# Minibinder design against a VRR-NUC domain-containing protein

The target was a VRR-NUC domain-containing protein from Betaproteobacteria.

Target sequence: MQGANAMTEKSFSGAPDLFGMEAPTKRTNSKPEAAALCEVLKALKAHPAVVWCERMNSGAARVGGRFVRFGFVGCPDVLGMLRDGRLLGVEVKAPKGKLRPEQAVFLERVRAGGGVAFVARDCRDVMQALGPL

Starting binder sequence: MSEEEEELRRALIAAKIIASKDKEERKRYIKEFFEEAVEKDGEVTEETILKFNEQLRRAYRLYLRFLRAKKQ

Structure prediction before any mutation:
Amino acid sequence: MQGANAMTEKSFSGAPDLFGMEAPTKRTNSKPEAAALCEVLKALKAHPAVVWCERMNSGAARVGGRFVRFGFVGCPDVLGMLRDGRLLGVEVKAPKGKLRPEQAVFLERVRAGGGVAFVARDCRDVMQALGPL
Amino acid sequence: MSEEEEELRRALIAAKIIASKDKEERKRYIKEFFEEAVEKDGEVTEETILKFNEQLRRAYRLYLRFLRAKKQ
């Protein structure tokens, strides 16, 4: 049974928040992805539903003049485990960042395999997916 | 051969993930699980995730029972 993510009034797959982003010349990366990751990780590690979570690898490396990824295609920024044992997968994006197809596929496979997966741009998204702190 | 051996190996990796106290060690075991699946199947499939969840839940329940017995 899935669908809470698909049915939530707020989590429309992390669509860009155009409200307030219309400020003239305001930088689209005023909260870069690294800062969003830090905020999301703090929220996940503090959340009572999360037993553990780990930032997965930033591990693309250049080998022989091309990028070589460590790990697997579409690996989310964070993998973890919930108190009921379900796998947790979280992709972190800056406010206007887009989910790449391979990332979307991995998150869907997590859901189809019985886990919980979502995109988070800040701690609010964590609470919407997992409930309040 | 192999299916039973594969399941045992996955169960051991899950147990290491649960028992790890060092986050770098835990990350390595998580990656080991998924990289092995990619090497075998070319990708992480729904079945990979299902088996991972099953093994994590089993390992976690055993760990919780161990903790409860230790306190009692």

Every structure and every effect on binding described here came from computation, not from experiment.

## Binder helices 1 and 2 and the loop before helix 3

In silico, F34P+E43M sharply lowered affinity for the target. In the parent, here the starting binder, F34 in helix 2 lay against target F72 and L79, and loop residue E43 formed a salt bridge with target R109. The variant could not be placed reliably. Proline tends to break a helix and methionine cannot pair with a charge, so either swap may have been responsible.

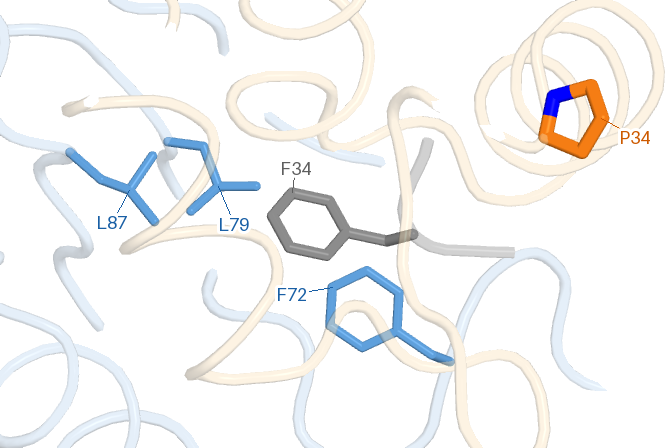
F34P laid onto the parent's pose near target F72, L79 and L87, with the old side chain gray, the new one orange and target residues blue. Throughout, dashed lines are the polar contacts of just the one model drawn; the discussion ignores those that don't recur across predictions.

Modeling suggested that, upon K23F, the binder lost affinity. K23 in helix 2 had only grazed target E54. The new ring rested against that glutamate, while binder K27 lost its contact with it. An aromatic ring is probably a poor partner for a carboxylate, and new contacts from binder I49 to target F106 and R109 did not compensate.

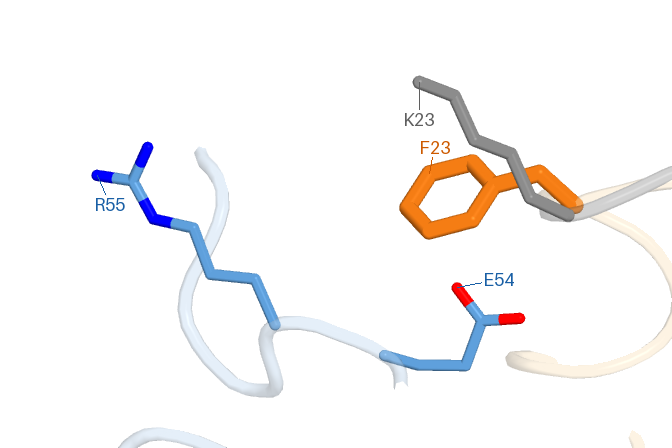
K23F beside target E54 and R55.

For the V44E variant, predicted affinity declined steeply. The binder's loop valine had nestled against target F72 and F106, with its backbone hydrogen-bonded to target R109. No dependable pose emerged with glutamate, plausibly because a charge is costly to bury between aromatic rings.

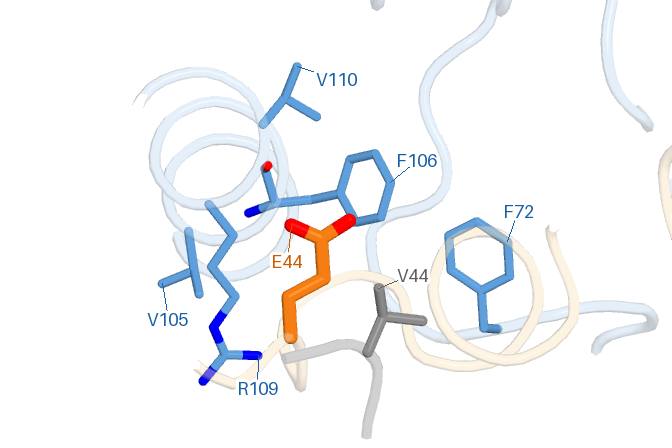
V44E laid onto the parent's pose among target F72, F106 and R109.

I17F+E35Y likely made a far poorer binder than the parent. I17 in helix 1 had touched target W52, and E35 in helix 2 had lain against target G71. The binding mode became uncertain. Either larger ring could have crowded the interface, but their effects were not separated.

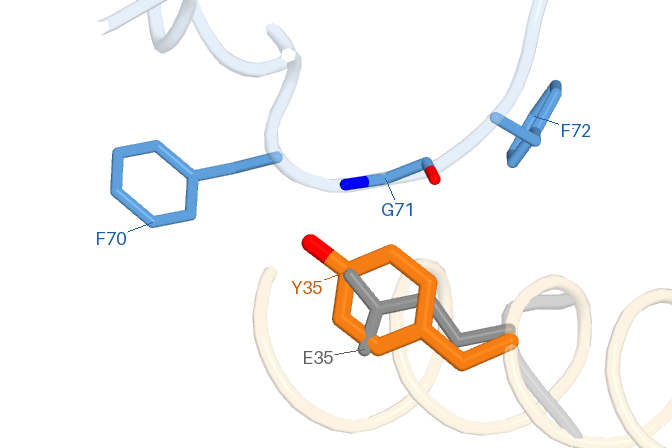
E35Y laid onto the parent's pose near target F70, G71 and F72.

## Binder helix 3 and the loop's surroundings

In silico, E46L greatly reduced affinity. E46, near the start of binder helix 3, had leaned on target R109 and A112, and the leucine design found no convincing placement. The glutamate had made no salt bridge, so the contacts alone did not explain a loss this large.

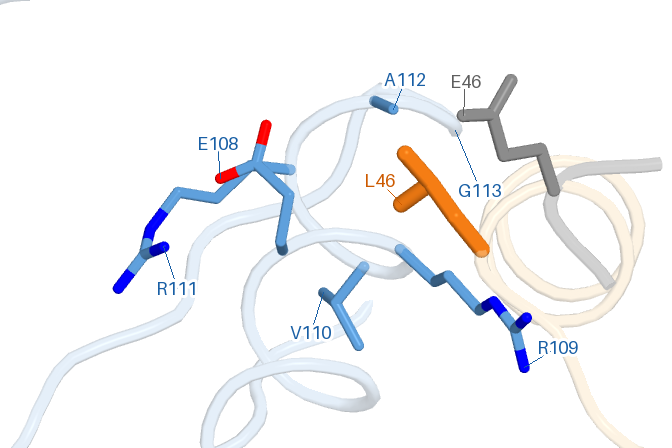
E46L laid onto the parent's pose near target R109, A112 and G113.

Modeling suggested that N53D cost the binder much of its affinity. N53 in helix 3 had hydrogen-bonded to the backbone of target L87 and G113, and the variant had no trustworthy pose. Asparagine can both donate and accept hydrogen bonds. Aspartate is almost the same shape but is charged and only accepts, which probably did not suit these backbone groups.

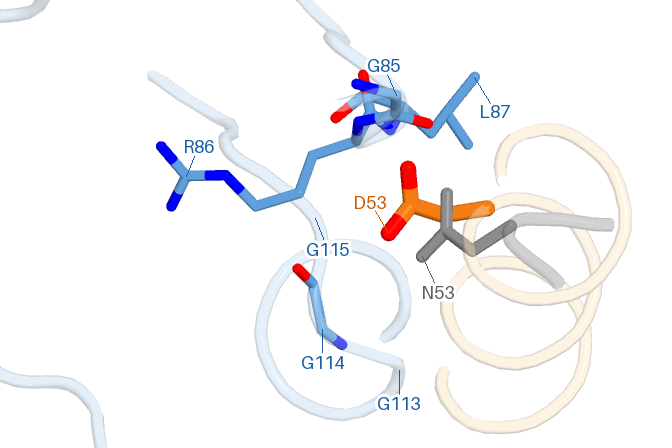
N53D laid onto the parent's pose near target L87 and G113.

For E35L+N53K, the computed affinity fell steeply. The swaps replaced binder E35, beside target G71, and binder N53, the partner of the target backbone at L87 and G113. Again the complex could not be modeled with confidence. Lysine is longer than asparagine and only donates hydrogen bonds, so losing the amide was a plausible cause, although E35L may have contributed.

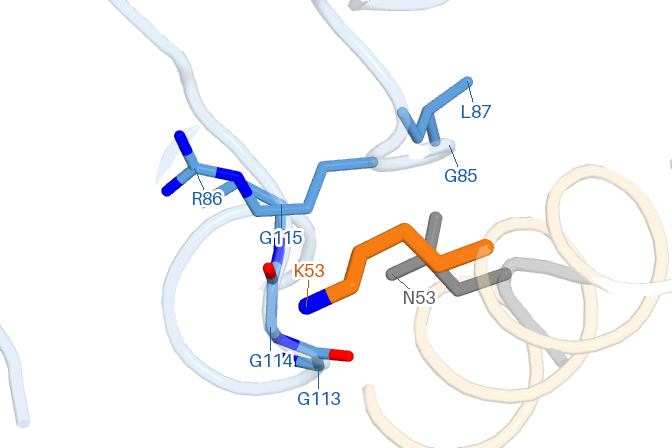
N53K laid onto the parent's pose near target R86, L87 and G113.

V44L likely gave a poorer binder than the parent. Leucine kept the contact with target F72 but lost both target F106 and the backbone hydrogen bond to target R109. The salt bridge from binder E43 and the hydrogen bond from binder K27 to the target R55 backbone also disappeared, despite some new packing elsewhere. The loop seemed to need valine's compact shape as well as its hydrophobicity.

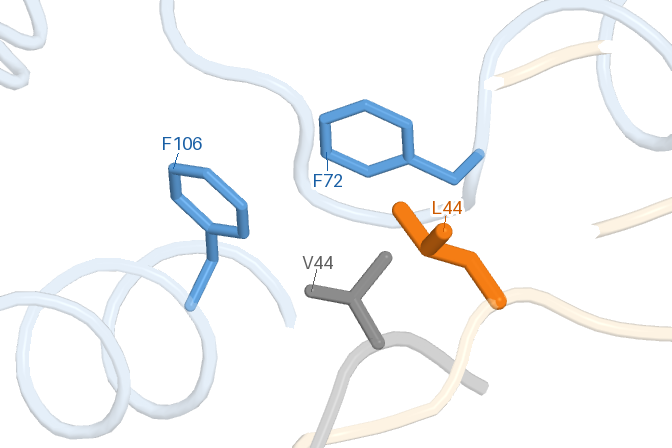
V44L beside target F72 and F106.

In silico, K23I+E43S lowered affinity. Isoleucine put a nonpolar group against target E54, which lysine had hardly reached. Serine gave up the salt bridge and only brushed target V73 and R109. Binder G42 gained a backbone hydrogen bond to target V73, but binder V44 lost target F106, and binder I49 moved from target L87 and G113 toward F106 and R109. Either swap could have accounted for the decline.

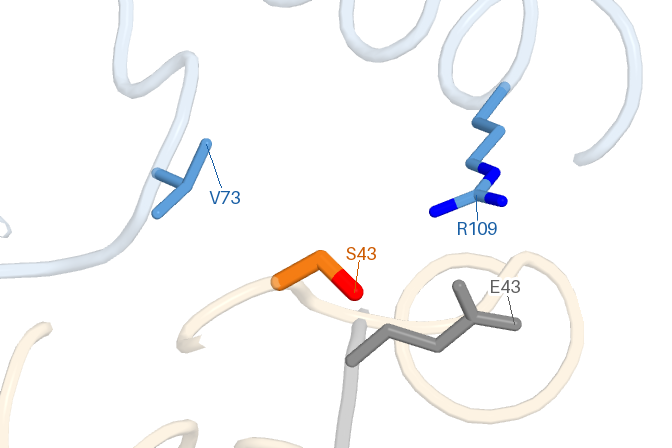
E43S near target V73 and R109.

Modeling suggested that, upon V44R, the binder lost a great deal of affinity. With arginine replacing the valine against target F72 and F106, no reliable pose was found. Glutamate, leucine and arginine had all fared worse than valine, which pointed to a tight site suited to a small nonpolar side chain.

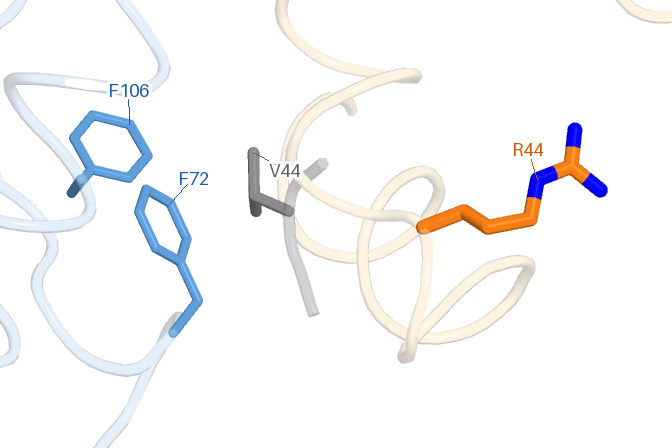
V44R laid onto the parent's pose beside target F72 and F106.

## Binder helix 2 beside target E54 and F70

For the K23S variant, predicted affinity improved. Where lysine had scarcely met target E54, serine formed a hydrogen bond with it. A short hydroxyl side chain can donate to a carboxylate with little loss of flexibility, whereas the phenylalanine and isoleucine tried here could only lie against it. This design became the parent.

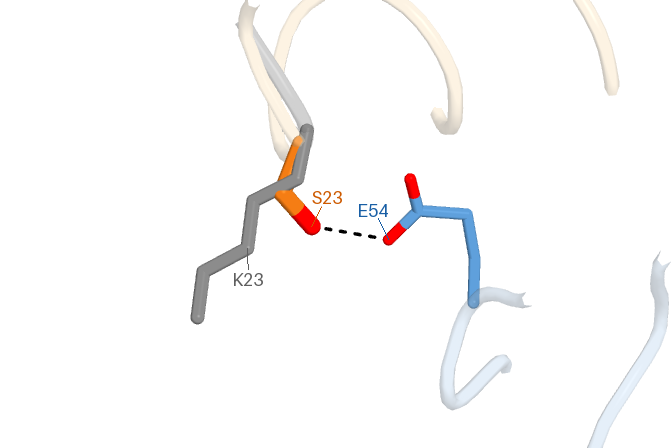
K23S beside target E54.

K31Q likely left the binder on par with the parent. K31 in helix 2 rested on target F70 in this parent, and glutamine did the same. The contact apparently relied on the side chain's carbon stem more than its charge. The swap was not kept.

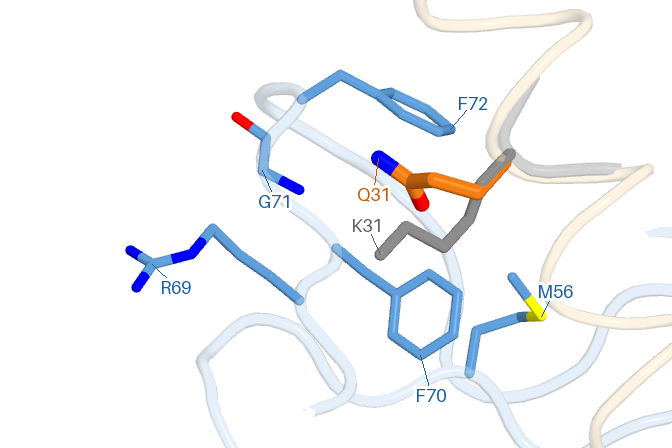
K31Q near target M56 and F70, with the old binder laid onto the new pose.

## Contacts around target W52, M81 and G113

In silico, I49A+Y60F strongly lowered affinity. I49 in binder helix 3 had filled the space by target L87, R109, V110 and G113, whereas alanine made no lasting contact. Farther along the helix, F60 kept the tyrosine's contacts with target V51, M81 and R83 and added D84 and G85. The space left by I49A was the likelier cause, though neither swap was tried alone.

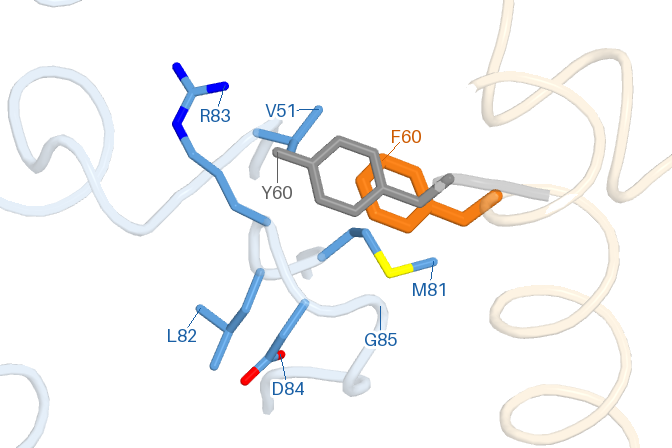
Y60F among target V51, M81, R83, D84 and G85.

Modeling suggested that, upon R57E, the binder retained about the same affinity. R57 in helix 3 had lain on target G85, close to the like charge of target R86. Glutamate kept the G85 contact and removed that pairing of positive charges, but formed no salt bridge. Charge seemed to matter little here, and the parent stayed unchanged.

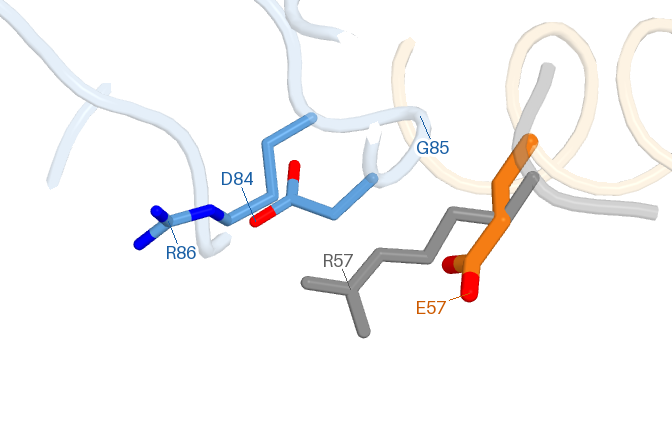
R57E near target D84, G85 and R86.

For R26L+L56R, the computed affinity declined sharply. In binder helix 2, leucine still touched target W52 but lost the arginine's salt bridge to target E54. In helix 3, R56 pressed on target M81 and G85, which L56 had only skimmed. The binder shifted, its I17 leaving target W52 and its I30 leaving target M56. The lost ion pair and the new charge beside a methionine were both plausible causes.

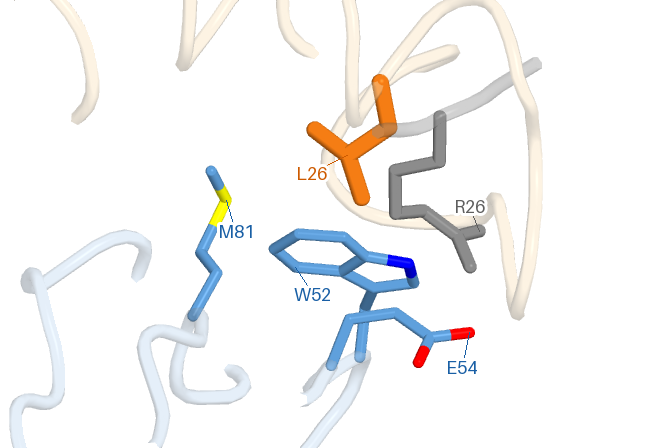
R26L near target W52, E54 and M81.

I18W likely made a much poorer binder than the parent. I18 in helix 1 had sat against target M81, while tryptophan contacted target W52 instead. The bulky ring probably could not fit where isoleucine had, and its new contact did not appear to replace the old one.

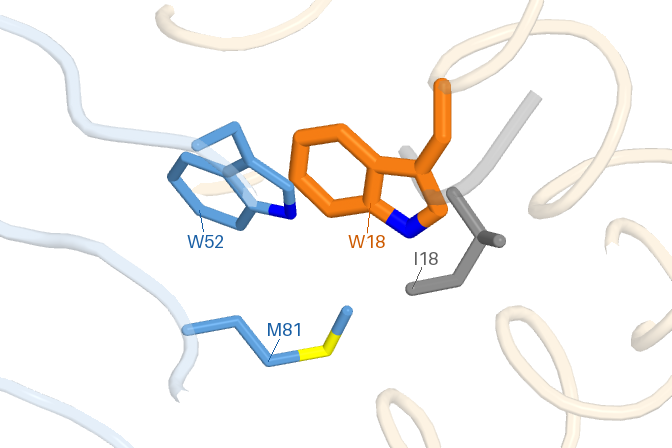
I18W beside target W52 and M81.

In silico, L56F raised affinity. Leucine in binder helix 3 had only skimmed target M81, G85 and L87, but phenylalanine packed against target W52, M81 and G85. Binder F34 also reached target L87, and binder F52 reached target W52, although binder N53 and R57 lost some packing. An uncharged ring seemed to fill an underused hydrophobic space. The swap joined K23S in the new parent.

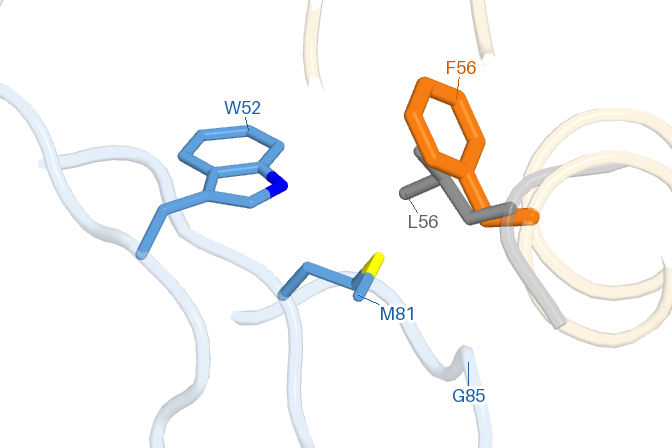
L56F among target W52, M81 and G85, with the old binder laid onto the new pose.

Modeling suggested that, upon E46P+L50R, the binder gained affinity. In this parent, E46 touched target A112 and G113, while proline lay against target R109 and A112. Binder L50 had rested on target G113, which arginine hardly touched, and binder F52 lost target W52 and L87. These contacts did not explain the gain. Proline often suits a helix's first turn, which could distinguish it from the earlier leucine, and arginine may have suited an exposed position. Neither swap could be credited alone, and both were kept.

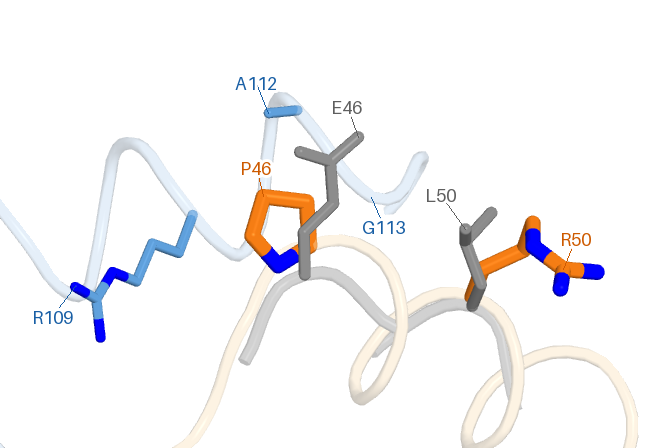
E46P+L50R near target R109, A112 and G113.

## What the target wants from a binder

The best design carried K23S+E46P+L50R+L56F. It was predicted to bind far better than the starting binder, with a confidently modeled interface.

Final binder sequence: MSEEEEELRRALIAAKIIASKDSEERKRYIKEFFEEAVEKDGEVTPETIRKFNEQFRRAYRLYLRFLRAKKQ

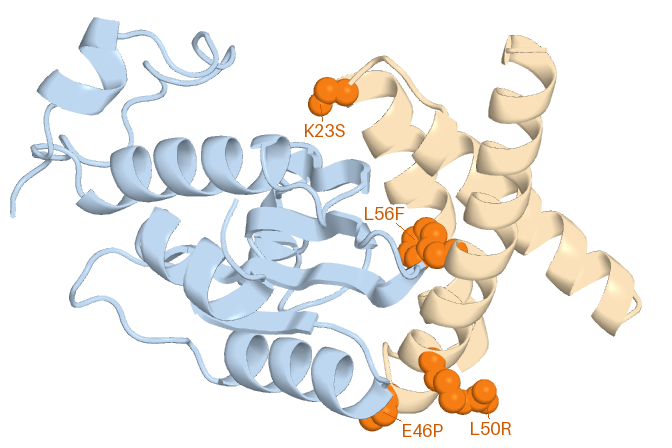
The whole final complex, with the target pale blue, the binder pale orange and the side chains that differ from the start shown as orange spheres.

The predictions favored nonpolar side chains sized to each site. On the target's W52 and M81 patch, that meant isoleucine at binder position 18 and phenylalanine at 56, with I17, I30 and Y60 alongside. Against target F72 and F106, it meant a compact valine at binder position 44. Binder F34, on target F72, L79 and L87, and binder I49, on target V110 and G113, also looked important, though each was changed only together with another residue.

Among polar contacts, the predictions favored a short hydrogen-bond donor at binder position 23 for target E54, and asparagine at 53 for the target backbone at L87 and G113. The salt bridges from binder R26 to target E54 and from binder E43 to target R109 seemed worth keeping, again on evidence from paired swaps. Proline at binder position 46 and arginine at 50 were favored as a pair, while positions 31 and 57 tolerated the changes of charge tried.

The predictions argued against charge or added bulk at binder position 44, a charged replacement for N53, large nonpolar groups at 23, tryptophan at 18 and leucine at 46. Less directly, they also disfavored proline within helix 2, aromatic rings at both 17 and 35, and shrinking I49.